# Nanobody design against a dodecin domain-containing protein

The starting design is a nanobody (VHH) that sits across a helix and a neighbouring strand of its target, a dodecin domain-containing protein from an Acidimicrobiia bacterium. All structures and binding outcomes here are computed predictions, not measurements.

Target sequence: MPDRLDSNAVKIIEIMGVSTKSYEEAVDHAVAKAAESINGITNVEIITQTATVRDGNVVRYEATVKLSFVVR

Starting design: EVQLVESGGGTVQPGGSLRLSCEVSGTISSVNIIGWDRQAPGKQRELVATITSSDIINYADSVKGRFAISRDKDKNTVYLEMNNLKPEDTAVYYCDVRPLDFRSRRLFISWGQGTQVTVSS

The two are predicted to dock like this:
């Protein structure tokens, strides 16, 4: 089912969220950070998941996401 | 499979208060956005409030200071406390839940059927 009536256009940004713990937290950080300044986040799409590795250990989980917003 | 049951709507006088509830059944991803929308007669549906899985809250300018969104994770329930209600708040209020599915890499969206709020003098 379609949700709310949005405008005929949406604004999309790409943000890389990061976390020392998981990809879930990395995405959550990206969404949370964007939500501090932008109302109306309606969609999230994961584009890539990468990691920084040191001495055989993941030290940073990295999730690049597209976030969609309502346009005024 | 996620299902939503909305309740708490009704008719109140200006200045009154209502508390809407959205009970979410089923298992949802730890990364999610939950929101309340409304649609007044003859108007487009508009976002009222959102809460993220990190408890970041956003409100439409028209309801700031009067409405409060919250969640009870033990009951899988999201609330919208509406205070100092005005005739322009009259609308059908919809709950939605948007969990992120890491397999498909997208949010999938579940909506409630809506609950009527009427503020009349």
């Amino acid at each position: 089912m379609p949700d709310r009536l949005d405008s005929n256009a949406v604004k999309i940004i790409e943000i890389m969220g990061v976390s020392t713990k998981s990809y879930e937290e990395a995405v959550d950080h990206a969404v949370a950070k964007a939500a501090e300044s932008i109302n109306g986040i309606t969609n999230v799409e994961i584009i890539t998941q990468t990691a920084t590795v040191r001495d055989g250990n993941v030290v940073r989980y990295e999730a690049t996401v597209k976030l969609s917003f309502v346009v005024r | 499979e996620v299902q939503l049951v909305e309740s708490g709507g009704g008719t109140v006088q200006p200045g009154g208060s209502l508390r809407l509830s959205c009970e979410v059944s089923g298992t949802i991803s730890s990364v999610n956005i939950i929101g309340w929308d409304r649609q007044a007669p003859g108007k487009q549906r508009e976002l009222v409030a959102t809460i993220t899985s990190s408890d970041i809250i956003n409100y439409a300018d028209s309801v700031k200071g009067r409405f409060a969104i919250s969640r009870d994770k033990d009951k899988n329930t999201v609330y919208l406390e509406m205070n100092n209600l005005k005739p322009e708040d009259t609308a059908v209020y919809y709950c939605d839940v948007r969990p992120l599915d890491f397999r498909s890499r997208r949010l999938f969206i579940s909506w409630g059927q809506g609950t009527q709020v009427t503020v009349s003098s």

Numbering is sequential along each chain and follows no antibody scheme. The binder's CDR1 and CDR2 loops lie against the target helix spanning Tyr23 to Glu36. CDR3 forms backbone hydrogen bonds with the target strand at Val44 and Ile46, while framework residues meet the target's N-terminal tail. Each step modifies the best design so far, called the reference, and is compared with it. Changes are always in the binder.

## 1. Ile56Val

Ile56, in CDR2, rests on Ala32 and Ala35 of the target helix. With valine, the modelled interaction gets much stronger, and this design becomes the reference. Val56 keeps both contacts and adds target Glu36. The shorter branched side chain may let the loop settle more comfortably against the helix.

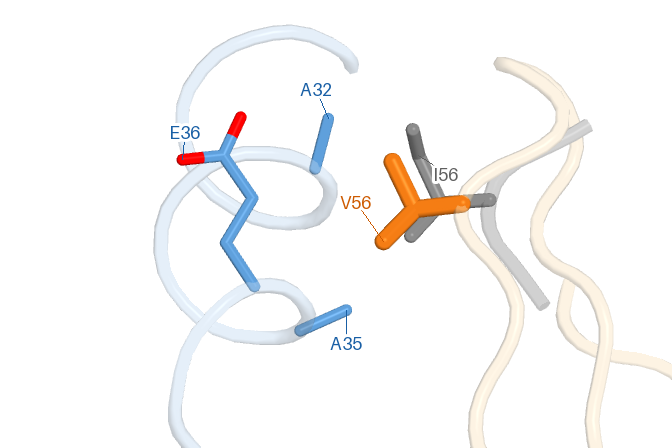
Ile56Val beside target Ala32, Ala35 and Glu36, with the old side chain gray, the new one orange and target residues blue. In every panel, a dashed line is a polar contact in that particular model; the text counts only contacts that most of the models share.

## 2. Ser54Thr, Tyr59Ile and Leu107Lys

In CDR2, Ser54 hydrogen-bonds to target Asp28, and the Tyr59 backbone to target Asn39. Leu107, in CDR3, lies against target Asn43 and Val44. The variant scores far below the reference and is dropped. No reliable pose emerges, so contacts cannot identify the cause. Burying a charge at position 107 is one possibility.

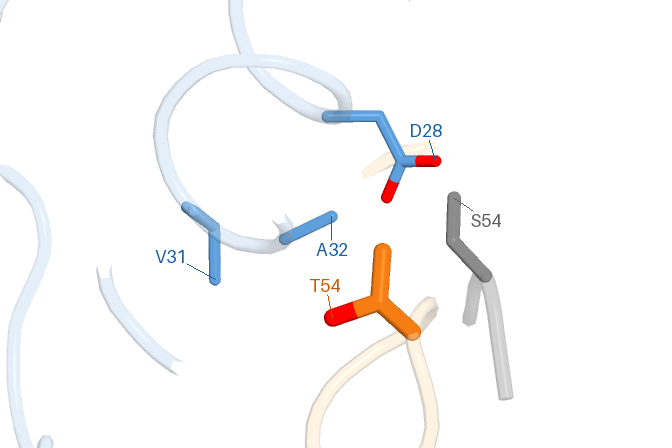
Ser54Thr with target Asp28, Val31 and Ala32.

## 3. Leu107Met

Besides covering target Asn43 and Val44, Leu107 shares a backbone hydrogen bond with the latter. Methionine scores about level with the reference, which stays. It makes the same contacts, suggesting that either hydrophobic side chain suits this stretch of strand.

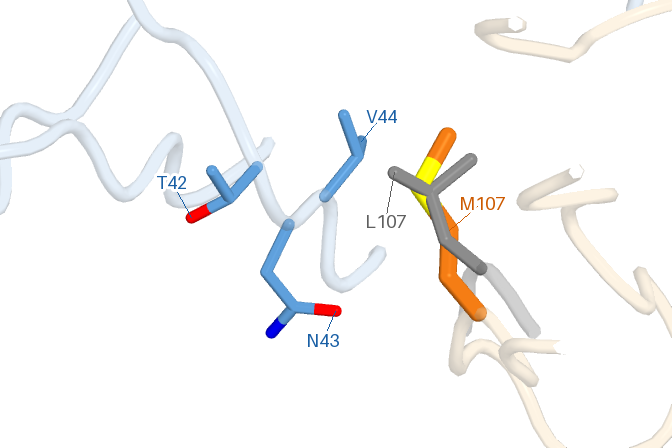
Leu107Met with target Thr42, Asn43 and Val44.

## 4. Ser54Lys, Arg106Lys and Leu107Met

Ser54 hydrogen-bonds to target Asp28, CDR3's Arg106 forms a salt bridge with target Glu45, and Leu107 covers target Asn43 and Val44. Together the changes are predicted to stabilize the complex, and all three carry forward.

Lys54 lies against target Asp28 and Ala32, Lys106 touches Glu45 without the salt bridge, and Met107 keeps leucine's contacts. Methionine alone is neutral, so the gain probably involves one or both lysines, though the contacts do not explain it.

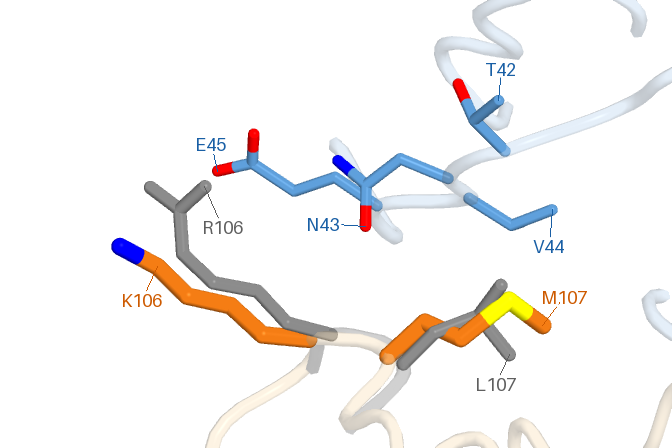
Leu107Met and Arg106Lys with target Thr42, Asn43, Val44 and Glu45.

## 5. Asn58Leu

Asn58, in CDR2, hydrogen-bonds to the backbone of target Ala35 and touches target Asn39. Leucine is expected to reduce affinity and is not kept. It meets target Gly40 instead. A hydrocarbon side chain cannot bond to the backbone at the end of the helix, which likely accounts for the loss.

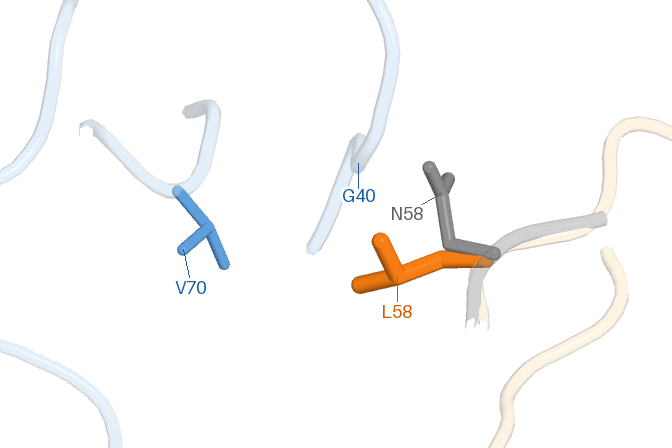
Asn58Leu with target Gly40 and Val70, the old binder laid onto the new pose.

## 6. Val56Leu, Phe102Leu and Lys106Asn

Val56 sits on target Ala32, Ala35 and Glu36. In CDR3, Phe102 spans target Glu24, Val27 and Ile46, and Lys106 touches target Glu45. The modelled interaction gets much weaker, so the reference stands.

The pose shifts: Leu56 retains only Ala35, Leu102 just grazes the target, and Asn106 hydrogen-bonds to target Asn43. Losing the ring that links helix and strand may matter, as may extra bulk at 56, but neither is tested alone here.

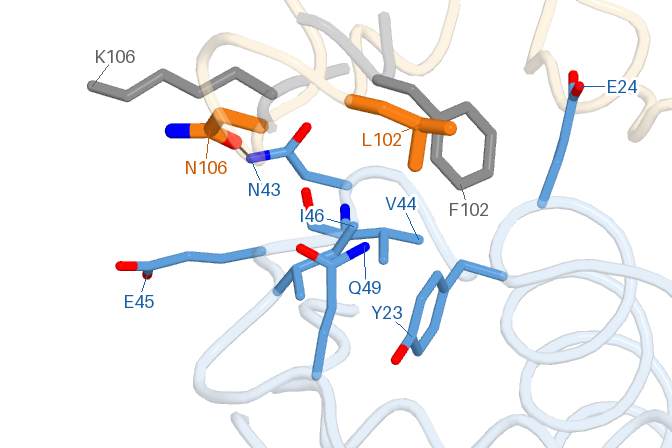
Phe102Leu and Lys106Asn with target residues including Glu24, Asn43, Glu45 and Ile46.

## 7. Ser53Arg

Ser53, in CDR2, hydrogen-bonds to target Asp28. The arginine variant scores below the reference and is set aside. Arg53 both touches Asp28 and forms a salt bridge with it, so the contacts offer no clear explanation. Perhaps confining a long, flexible side chain costs more than the charge pair returns.

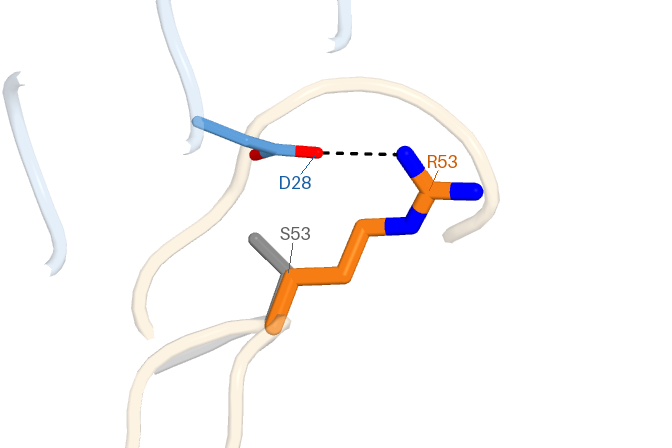
Ser53Arg with target Asp28.

## 8. Arg105Gly

Arg105, in CDR3, pairs its backbone with target Ile46, leans on that residue, and hydrogen-bonds to target Gln49 and the Ile47 backbone. Glycine is predicted to destabilize the complex and is discarded. Only the backbone pairing survives at this position. Lost side-chain contact and a more flexible loop are both plausible causes.

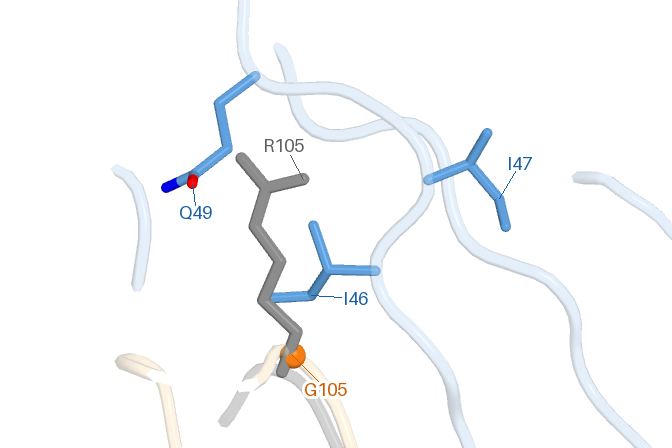
Arg105Gly with target Ile46, Ile47 and Gln49.

## 9. Ile109Leu

Ile109, late in CDR3, only brushes target Asp3. The modelled interaction is essentially unchanged with leucine, and isoleucine stays. Leu109 meets Asp3 more fully, while binder Arg45 loses its contacts with target Pro2. These adjustments along the tail may cancel or simply matter little.

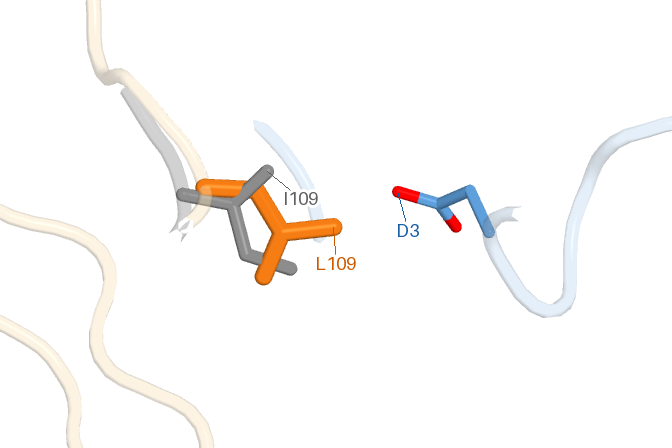
Ile109Leu with target Asp3.

## 10. Leu100Pro

Leu100, in CDR3, nestles against Val27 of the target helix and Ile46 of the strand. Proline scores far below the reference and is rejected. The binder can no longer be placed with confidence. Proline has less reach and restricts the backbone, so it probably disrupts both the hydrophobic contact and the loop's shape.

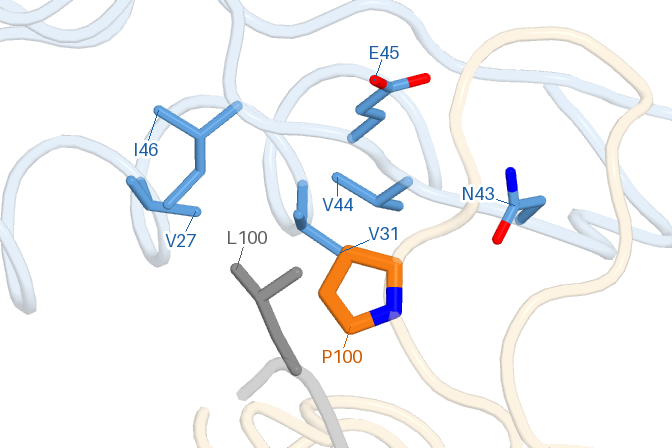
Leu100Pro laid onto the earlier design's pose, with target residues including Val27, Val31, Val44 and Ile46.

## 11. Val56Arg, Arg105Glu and Lys106Asp

Val56 contacts target Ala32, Ala35 and Glu36, while Arg105 and Lys106 run along the target strand near Glu45 and Ile46. This combination is expected to reduce affinity sharply, and the reference holds. There is no dependable pose to inspect. The new acids may repel Glu45, and arginine may crowd the helix, but their effects cannot be separated.

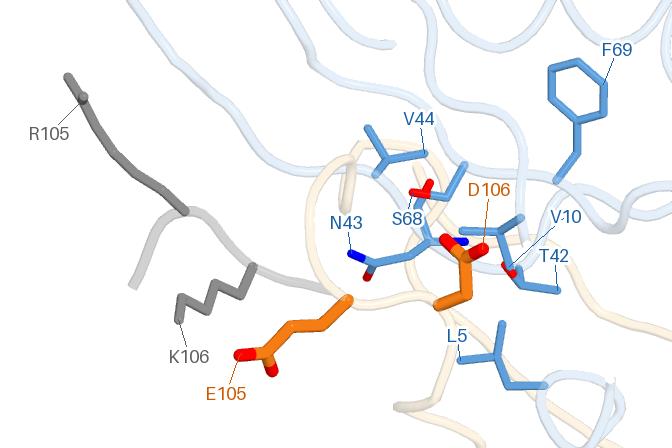
Arg105Glu and Lys106Asp laid onto the earlier design's pose, with target residues including Thr42, Asn43 and Val44.

## 12. Arg105Phe

The Arg105 side chain rests on target Ile46 and hydrogen-bonds to target Gln49 and the Ile47 backbone. Phenylalanine leaves predicted stability about the same and is not adopted. It keeps the backbone pairing and lays its ring on Ile46 and Gln49. Taken with the glycine result, this suggests that covering the strand matters more than arginine's charge or side-chain hydrogen bonds.

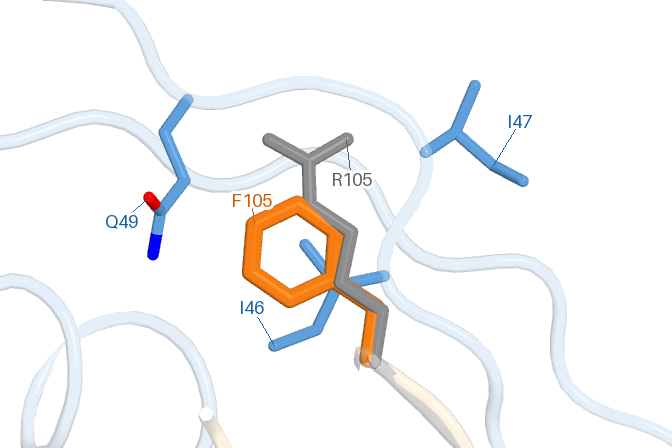
Arg105Phe with target Ile46, Ile47 and Gln49.

## 13. Lys54Val

Lys54 lies across target Asp28 and Ala32. With valine the design scores on a par with the reference, so lysine remains. Val54 keeps both contacts and reaches target Val31, which binder Ile33 stops touching. A positive charge at position 54 appears unnecessary, despite the acidic surface nearby.

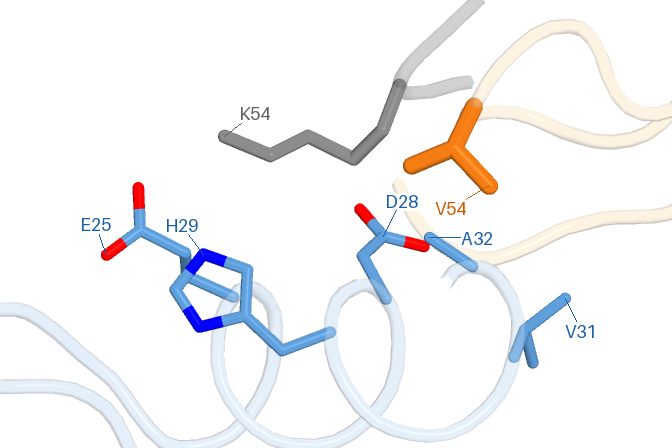
Lys54Val with target Glu25, Asp28, His29, Val31 and Ala32.

## 14. Ser30Gly, Thr52Ser and Phe102Tyr

Ser30, in CDR1, skims target Glu24 and Asp28, and Thr52, in CDR2, skims target Ala35. Phe102 presses on target Glu24, Val27 and Ile46. The set is predicted to destabilize the complex greatly and is dropped.

Gly30 and Ser52 make no lasting contact, Tyr102 keeps phenylalanine's partners, and some framework contacts with the target's tail disappear. No single cause stands out. The added hydroxyl may suit the hydrophobic patch poorly, or the smaller residues may loosen their loops.

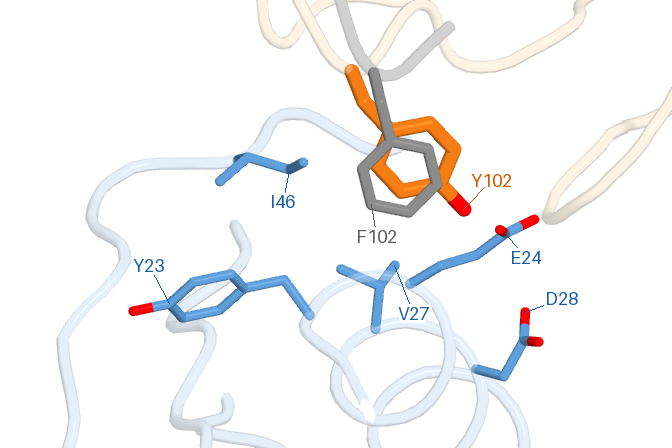
Phe102Tyr with target Tyr23, Glu24, Val27, Asp28 and Ile46.

## 15. Ile33Val

Ile33, in CDR1, fits against target Val31 and Ile41. Shortening it makes the modelled interaction much weaker, and isoleucine is retained. Val33 scarcely reaches Ile41, and binder Tyr59 loses its backbone bond to target Asn39. The missing carbon likely leaves a gap in a closely fitted hydrophobic contact.

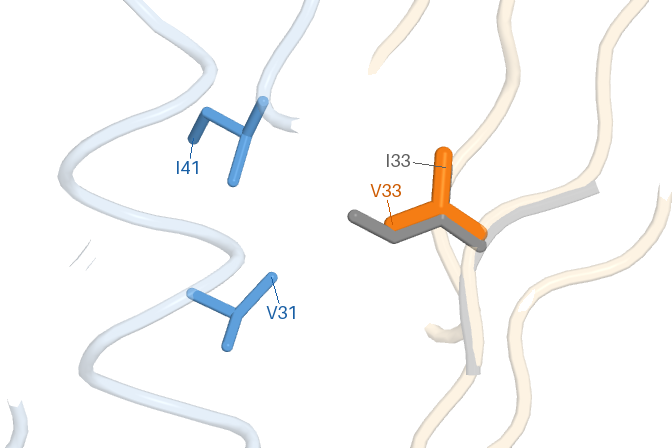
Ile33Val with target Val31 and Ile41.

## 16. Asp96Ile

Asp96, at the base of CDR3, forms a salt bridge with target Arg4. Expected affinity hardly moves with isoleucine, and the reference stays. Ile96 has no persistent target contact, so the bridge seems dispensable, perhaps because a charge pair on a flexible tail gains little over contact with water.

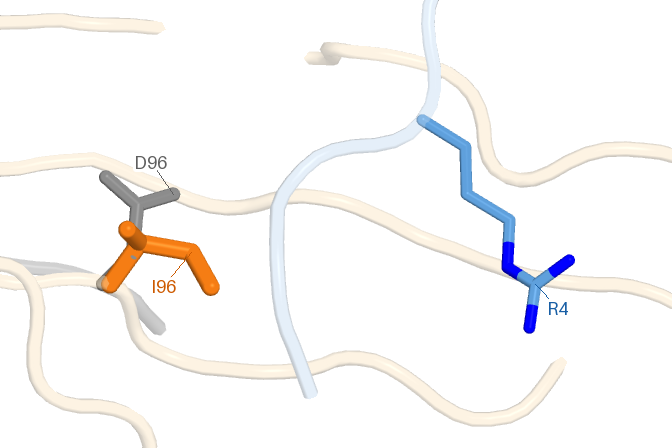
Asp96Ile with target Arg4.

## 17. Leu100Ile

Leu100 touches target Val27 and Ile46. Isoleucine is expected to enhance affinity, and the variant becomes the reference. Ile100 contacts target Val44 and Ile46, while binder Val31 now reaches target Val27. Branching closer to the backbone may fit the strand better while preserving the hydrophobic bulk that proline lacks.

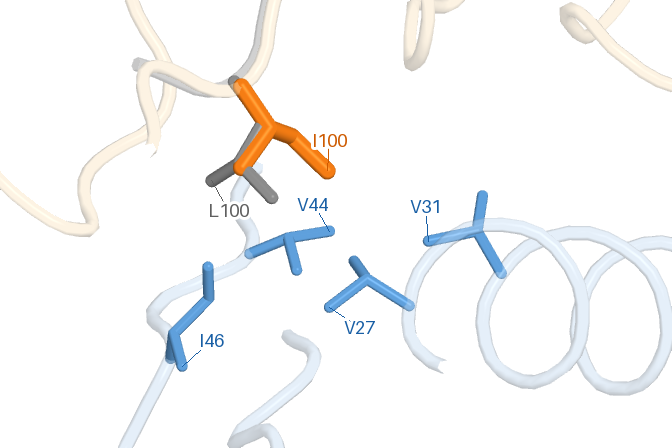
Leu100Ile with target Val27, Val31, Val44 and Ile46.

## 18. Lys54Ala, Arg105Lys and Phe108Val

In this reference, Lys54 forms a salt bridge with target Glu25 and touches Asp28 and Ala32. Arg105 engages target Ile46, Ile47 and Gln49, while CDR3's Phe108 has no regular partner. The variant scores about even and is not carried forward.

Ala54 makes only faint contact, Lys105 keeps the Ile46 and Gln49 interactions, and Val108 stays clear. Unless the effects offset one another, the Glu25 bridge appears to add little.

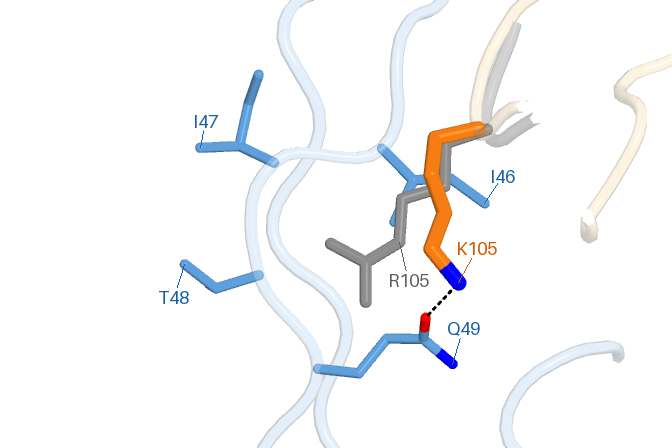
Arg105Lys with target Ile46, Ile47, Thr48 and Gln49.

## 19. Phe108Lys

Phe108 makes no sustained contact with the target. Lysine is predicted neither to stabilize nor to destabilize the complex appreciably, so the reference is kept. Lys108 also finds no partner, which probably explains why such different chemistry is tolerated.

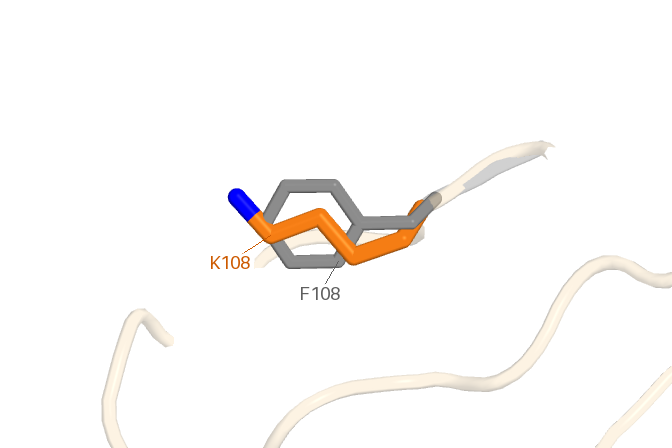
Phe108Lys, with no target residue near enough to be drawn.

## The final design

The best design overall comes from step 17 and scores far above the start, with a confidently predicted interface. It carries Ser54Lys, Ile56Val, Leu100Ile, Arg106Lys and Leu107Met.

Final sequence: EVQLVESGGGTVQPGGSLRLSCEVSGTISSVNIIGWDRQAPGKQRELVATITSKDVINYADSVKGRFAISRDKDKNTVYLEMNNLKPEDTAVYYCDVRPIDFRSRKMFISWGQGTQVTVSS

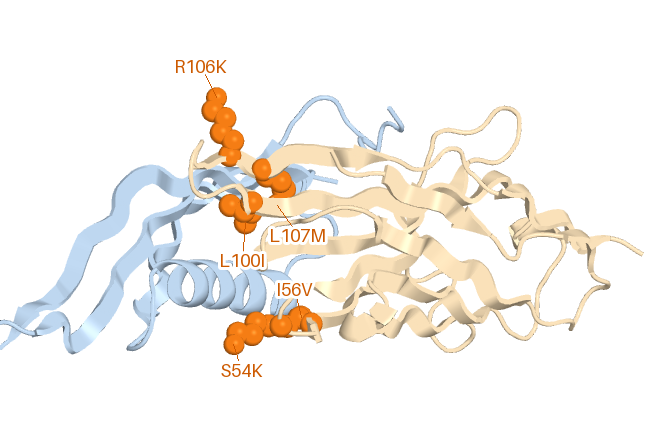
The final complex, with the target pale blue, the binder pale orange and side chains that differ from the start as orange spheres.

## What this target wants from a binder

The predictions favor closely fitted hydrophobic side chains on the target's helix and strand. Binder position 33 prefers isoleucine to valine, 56 prefers valine to isoleucine, and 100 prefers isoleucine to leucine. Phe102 links helix and strand and seems worth keeping, although its replacements come only alongside other changes.

Small polar residues are favored at binder 53, where serine bonds to target Asp28, and at 58, where asparagine bonds to the target Ala35 backbone. Along the paired strand, binder 105 suits a substantial side chain such as arginine or phenylalanine, and 107 accepts leucine or methionine. Positions 54, 96, 108 and 109 allow some latitude, and individual salt bridges appear to count for less than shape.

The predictions argue against proline at 100, glycine at 105, arginine at 53 and leucine at 58. Acids at 105 and 106, arginine at 56 and lysine at 107 also warrant caution, though that evidence comes only from combined changes.